# Antibody swaps against an EfeO-type cupredoxin-like protein

A tryptophan on a β-strand, flanked by arginines, marked the site on the target, an EfeO-type cupredoxin-like domain-containing protein from an Actinomycetes bacterium. All structures and effects on binding described here were inferred by computation, not observed.

Target sequence: MIRGALLAVTAVAVFTAHASSPARVGVGATEFHLMLSRASVKAGQVVVQLQNDGQDPHDLRLRRIGGTRIYSIPLTGPGRHTDVKLKLLLGKYRLWCSVANHAQLGMRAVLRVRR

Starting antibody Fv: VH: QVQLQQSGADLVRPGASVKLSCTASGFTDDISYSHWVKQRPEQGLEWIGRIFPGGEEPKYAPKFQDKATLTADTSSNTAYLQLSSLTSEDTAVYYCGRPQKTISWGQGTTLTVSS VL: DIVMTQSQKLMSTSVGDRVSITCKASQIVSKLVAWYQQKPGQSPKPLIYLASKRNTGVPDRFTGSGSGTDFTLTINNVQSDDLADYFCLQQLYLPLTFGAGTKLELK

Co-folded model of the target and the binder:
Amino acid sequence: MIRGALLAVTAVAVFTAHASSPARVGVGATEFHLMLSRASVKAGQVVVQLQNDGQDPHDLRLRRIGGTRIYSIPLTGPGRHTDVKLKLLLGKYRLWCSVANHAQLGMRAVLRVRR
Amino acid sequence: QVQLQQSGADLVRPGASVKLSCTASGFTDDISYSHWVKQRPEQGLEWIGRIFPGGEEPKYAPKFQDKATLTADTSSNTAYLQLSSLTSEDTAVYYCGRPQKTISWGQGTTLTVSS
Amino acid sequence: DIVMTQSQKLMSTSVGDRVSITCKASQIVSKLVAWYQQKPGQSPKPLIYLASKRNTGVPDRFTGSGSGTDFTLTINNVQSDDLADYFCLQQLYLPLTFGAGTKLELK
């Protein structure tokens, strides 16, 4: 009496519900330009990195168009970076350096925060 | 280019409060901070503080933290400096300024505090 | 607070001379220094920004130099119209701070 039991191996793909990593955007600062690593990020938790590739200290401000809250990344020295995790709502954000007249000289950008 | 028109000269008694105004016309930048400075006769300029055009993020020099209140109104392009508990030490010319490529200053407001 | 020191309060000169007005920061402020000219009864007029860049309409006989802590405003070929007070301003750190000024007068 020989019974071949064919074991159907069901591969249960364990889909770990990944706690989604925060979106990331890099902001490269020079005199007098802000360069975004990407034009848009998904809404929610966002890590914003200010990378100072210039010769002067720079900071960063972010404000949602139509909003009132100003988000801040502190003054960051030449060749250094600062990462801040922010909760960002849907919309367009104005970005600028608040040092002296840097924003007026060109240190501004727009970040889109999308679904 | 920005034109800055400041409120007229004022004569006030000790212990009173005063609210000075500064209205911008021409090109106005939505991220151009309004700055305030004090100048007493034969003295240098002292920075009082700055405020964002919509009235956000007021910052003060430590010596003015309990003397000055900055406000601003985007709809009228007007920044305000309120000075409280006036003494003879507050007798000065007060300038407002906004950065373009460089900071443009208003014509100044003479405040006289006299009994 | 950053102290901006203008060690010369008064300078006497003659038309045609070269004058150098100095300003020293108590800490490194990179090139974030501006220079202002002020005549009696007038608001400060911007001359120089970013230590060395002339504001629009400023004659090229006005030059700025320096970085870090030591800054100089140089006026070549002084004219009678250049008689004024001159102030430096650092714009890197809050509070912004001015030098006490240097008054330029004719002999």

Numbering ran sequentially along each chain, without an antibody scheme. At the start, heavy I31, Y33 and F52 met that tryptophan, target W96, while heavy D29, D30, E56 and E57 formed salt bridges with target R108, R94, R63 and R61, respectively. The light chain covered target F32, D56, P57, L75, A100 and H102. Each step was compared with the baseline, the best design up to that point.

## Step 1: light S30→D

Light S30→D was inferior to the baseline by the score. The serine in CDR-L1 had hydrogen-bonded to target D56, whereas aspartate only rested against target P57. Losing that bond probably hurt, perhaps compounded by repulsion between the carboxylates.

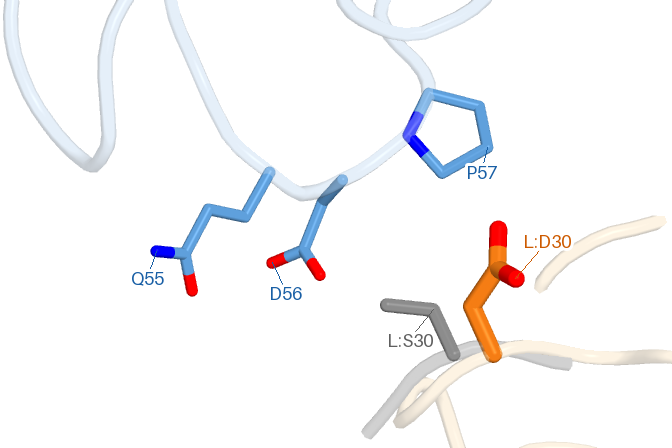
Light S30→D near target Q55, D56 and P57, with the old side chain gray, the new one orange and target residues blue. Only one of the repeated predictions is pictured each time, with dashes for its possible hydrogen bonds; the text counts only contacts that most of the models share.

## Step 2: heavy D29→W

Heavy D29→W proved far inferior by the score. This CDR-H1 aspartate had made a hydrogen bond to target Q104 and a salt bridge with R108; tryptophan merely lay against Q104. Heavy Y33, R50 and E56 also lost polar contacts, suggesting that the bulky ring disturbed the wider fit.

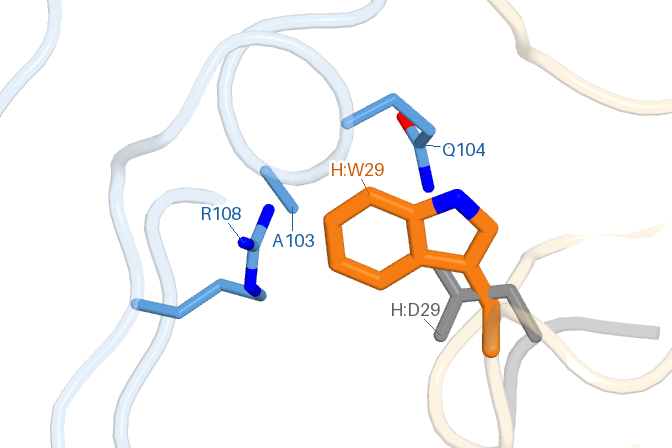
Heavy D29→W beside target A103, Q104 and R108.

## Step 3: light S30→R + light K31→R

Light S30→R + K31→R scored about level with the baseline, which stayed in place. Light R30 gave up the hydrogen bond to target D56 and leaned on target P57 and P78. Light R31 formed a salt bridge with D56, which the lysine had only grazed, so one polar contact may have offset the other.

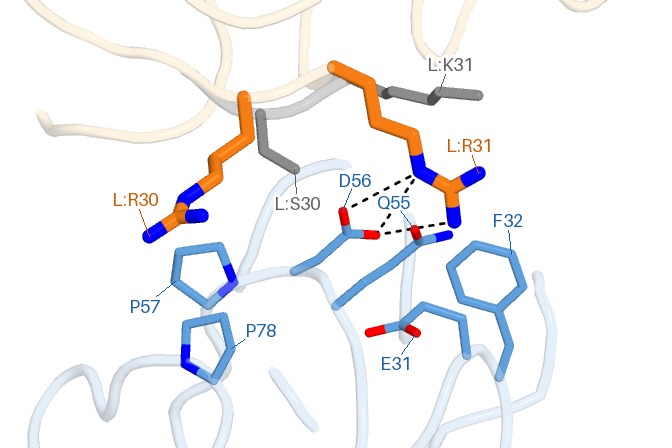
Light S30→R + K31→R with target D56, P57 and P78.

## Step 4: heavy E57→D + light Y49→K

The score hardly moved with heavy E57→D + light Y49→K, and neither swap was kept. The shorter CDR-H2 acid lost its salt bridge with target R61 and its packing against I70. The light framework position remained peripheral, while heavy Q100 gained a backbone hydrogen bond to target N101. The bridge was apparently dispensable or compensated for.

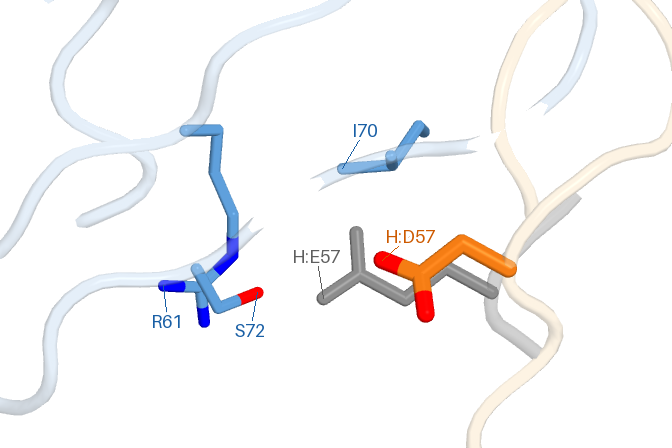
Heavy E57→D near target R61, I70 and S72.

## Step 5: heavy D29→N + heavy Y33→W

By the score, heavy D29→N + Y33→W was far inferior. No reliable pose emerged, leaving the new contacts unknown. Asparagine removed the charge that had paired with target R108, and tryptophan enlarged a residue that had hydrogen-bonded to target W96 and packed against S98. Either swap could have been responsible.

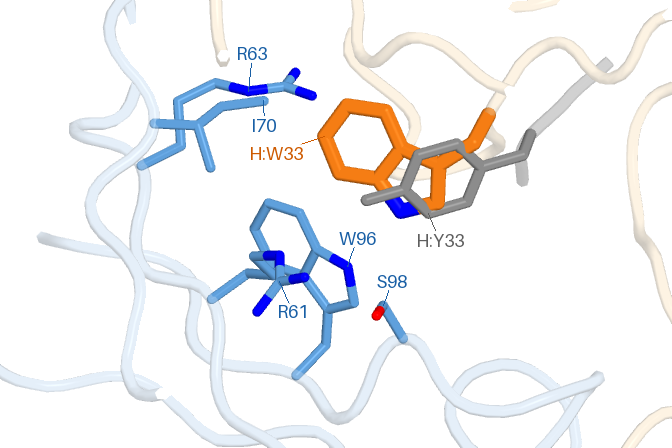
Heavy Y33→W among target R61, R63, I70, W96 and S98.

## Step 6: heavy I31→L + heavy K101→Y

Heavy I31→L + K101→Y was comparable to the baseline and was set aside. Leucine stayed against target W96 and R108, exchanged A103 for R94, and added a backbone hydrogen bond to Q104. In CDR-H3, tyrosine preserved the lysine's backbone bond to target N101 and its packing on L105, neither of which required a charge.

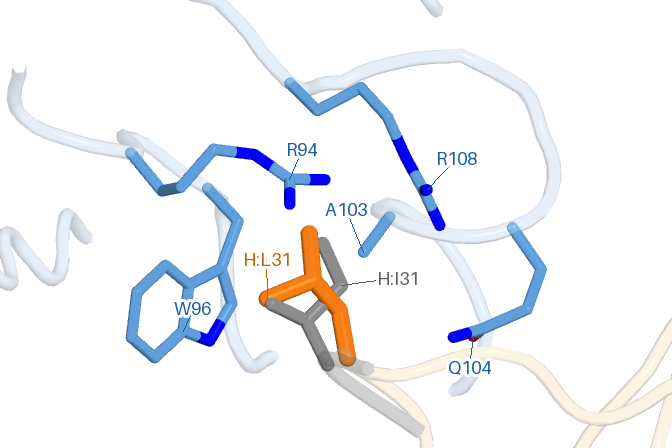
Heavy I31→L with target R94, W96, A103, Q104 and R108.

## Step 7: light S30→L

Light S30→L gave a design inferior by the score. Leucine touched target P57 but could not hydrogen-bond to D56, and light L92 lost contact with target L75. Since a neutral replacement had now suffered like the acidic one, the missing bond seemed a better explanation than repulsion alone.

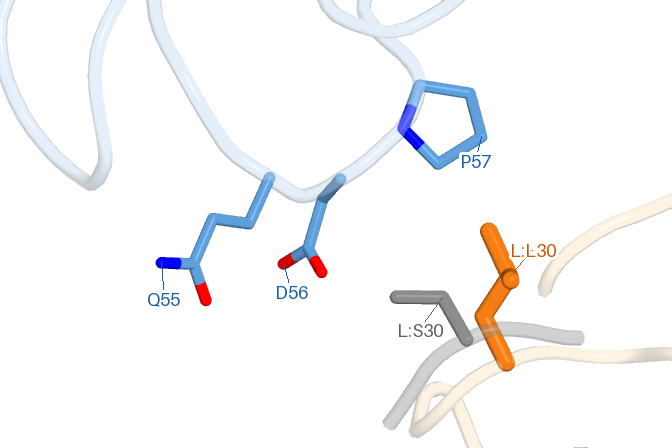
Light S30→L beside target Q55, D56 and P57.

## Step 8: heavy P99→Q

Heavy P99→Q was superior by the score and became the baseline. Proline had sat against target Q104, in a helix, whereas glutamine reached the loop residues A100 and N101. Its longer side chain, or a CDR-H3 backbone freed from the proline ring, may have eased the fit.

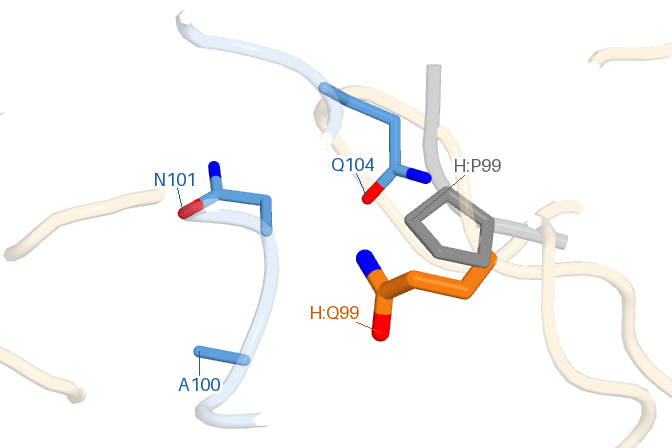
Heavy P99→Q near target A100, N101 and Q104.

## Step 9: heavy E57→P + light Y93→N

Against the new baseline, heavy E57→P + light Y93→N was far inferior by the score. Proline abandoned target R61 and I70, and the smaller asparagine in CDR-L3 scarcely reached target L75. Heavy E56 also lost target R63 and T68, and light L32 lost H102. Because step 4 had tolerated losing the R61 bridge, backbone strain or lost aromatic packing seemed likelier causes, though neither was isolated.

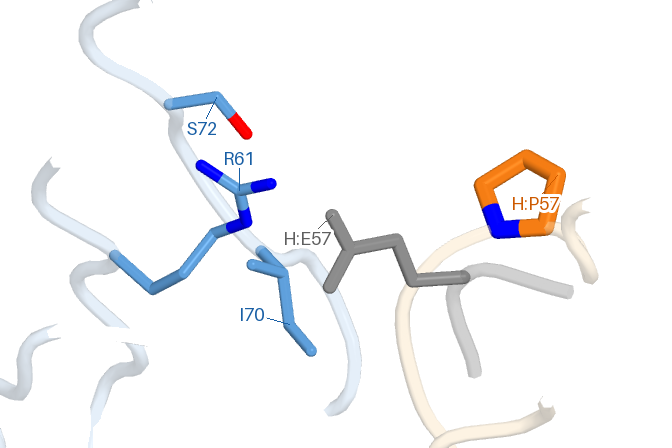
Heavy E57→P with target R61, I70 and S72.

## Step 10: heavy E56→M

Heavy E56→M scored as far inferior. The CDR-H2 glutamate had formed a salt bridge with target R63 and lain against T68 and I70, but the variant could not be placed with confidence. Methionine offered similar length without charge, suggesting that this arginine-rich patch favored an acid.

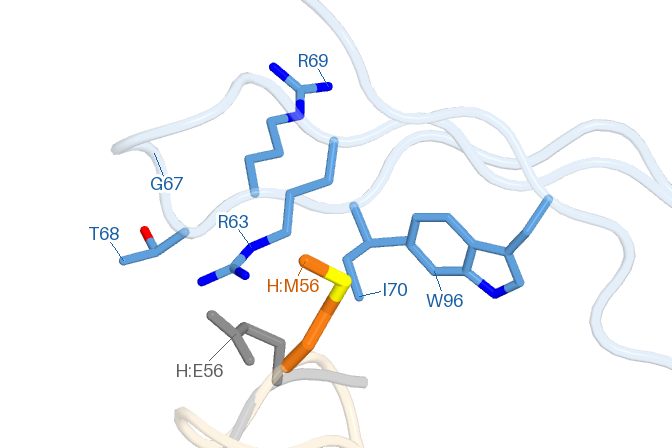
Heavy E56→M laid onto the earlier design's pose, near target R63, T68, R69 and I70.

## Step 11: heavy P58→I + light L32→N

Heavy P58→I + light L32→N came out superior by the score, and both swaps joined heavy Q99 in the baseline. Light L32 had simply packed against target H102; asparagine hydrogen-bonded to both H102 and D56. Heavy position 58 had no persistent target contact before or after. The amide was thus the more visible explanation, but an indirect contribution from isoleucine remained possible.

Elsewhere, heavy I31 gained target R94 and light L50 gained L105, while heavy E57 lost I70 and heavy Q99 lost A100 and N101.

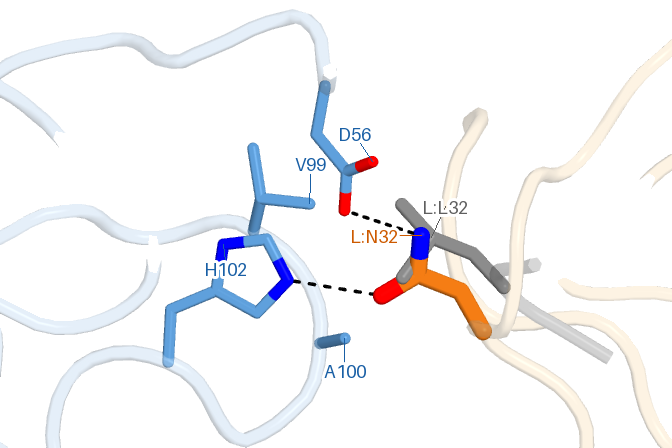
Light L32→N among target D56, V99, A100 and H102.

## Step 12: heavy E56→R

With heavy E56→R, the design was far inferior by the score, and no dependable pose was found. In this baseline the glutamate had touched target T68 and R69 without bridging to R63. Together with the methionine result, this pointed to a general preference for negative charge here, more than to one particular salt bridge.

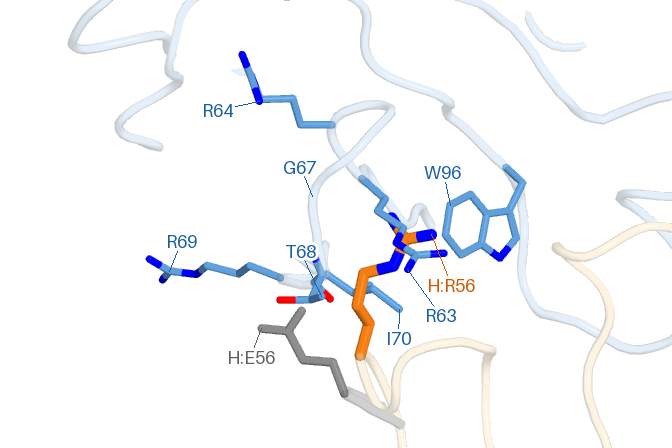
Heavy E56→R laid onto the earlier design's pose, near target R63, R64, T68 and R69.

## Step 13: light L50→Y

Light L50→Y left the score essentially unchanged and was not retained. The CDR-L2 leucine had contacted target F32 and L105; tyrosine kept F32 and hydrogen-bonded to D56. Light S30 lost its own bond to that aspartate, so the swap seemingly traded one donor for another.

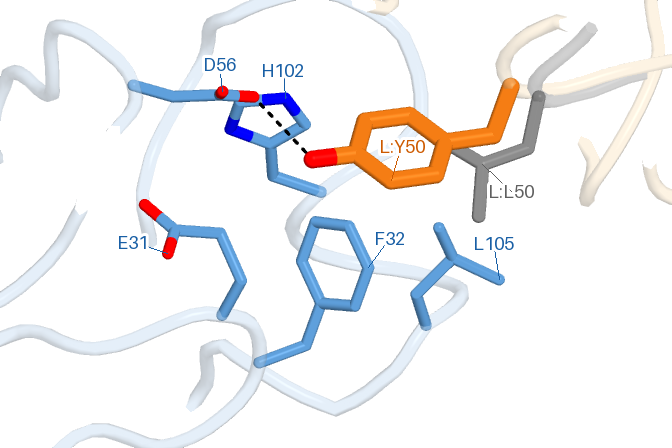
Light L50→Y with target F32, D56, H102 and L105.

## Step 14: heavy G54→V

Heavy G54→V was neither clearly superior nor inferior, so the baseline stood. Glycine had only brushed target R63, while valine packed against R63 and T68. Heavy F52 and E56, respectively, lost those same contacts, suggesting that packing had merely been redistributed within CDR-H2.

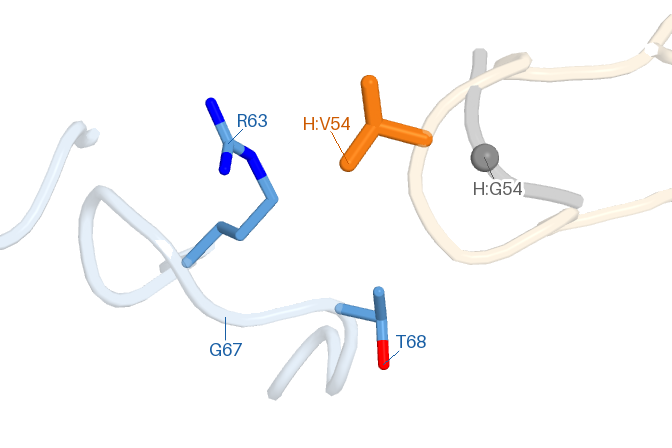
Heavy G54→V beside target R63, G67 and T68.

## Step 15: heavy D30→P + heavy P53→L

Heavy D30→P + P53→L roughly matched the baseline by the score and was not adopted. Proline replaced salt bridges to target R94 and R108 with packing on R94, and heavy D29 lost its hydrogen bond to target Q104. Heavy position 53 stayed at the fringe of target R63. The contacts did not explain why these losses cost so little.

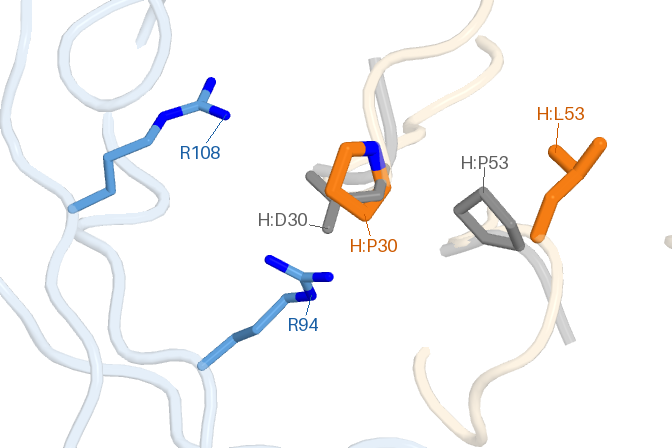
Heavy D30→P + P53→L with target R94 and R108.

## Heavy P58→I + heavy P99→Q + light L32→N

The best design overall carried these three swaps and was far superior to the start by the score, with a confidently predicted interface.

Final sequence: VH: QVQLQQSGADLVRPGASVKLSCTASGFTDDISYSHWVKQRPEQGLEWIGRIFPGGEEIKYAPKFQDKATLTADTSSNTAYLQLSSLTSEDTAVYYCGRQQKTISWGQGTTLTVSS VL: DIVMTQSQKLMSTSVGDRVSITCKASQIVSKNVAWYQQKPGQSPKPLIYLASKRNTGVPDRFTGSGSGTDFTLTINNVQSDDLADYFCLQQLYLPLTFGAGTKLELK

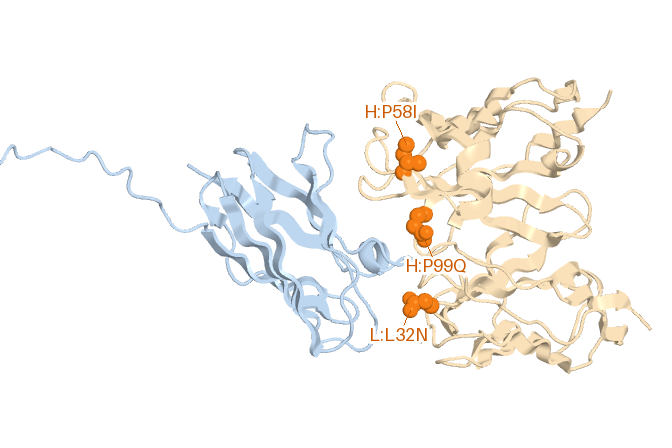
The whole final complex, with the target pale blue, the binder pale orange and side chains that differ from the start as orange spheres.

## What the predictions favored

Around target W96, the modelled interface rested on hydrophobic and aromatic side chains at heavy 31, 33 and 52, with acids facing the surrounding arginines. The predictions most clearly favored glutamate at heavy 56, and probably aspartate at heavy 29. The salt bridges of heavy D30 and E57 appeared more expendable, although they were tested only in paired swaps. At heavy 99, glutamine was preferred to proline, even though its new contacts did not persist.

On the light chain, the predictions favored hydrogen-bond donors toward target D56 and H102: serine at 30 and asparagine at 32, the latter tested only alongside heavy I58. Light L50, L92 and Y93 supplied the neighboring nonpolar packing.

For predicted binding, the swaps to avoid were methionine or arginine at heavy 56, tryptophan at heavy 29, and any at light 30 that left target D56 without a polar partner. The pairs heavy D29→N + Y33→W and heavy E57→P + light Y93→N were also strongly disfavored. Larger side chains that took over a neighbor's contacts brought no predicted gain.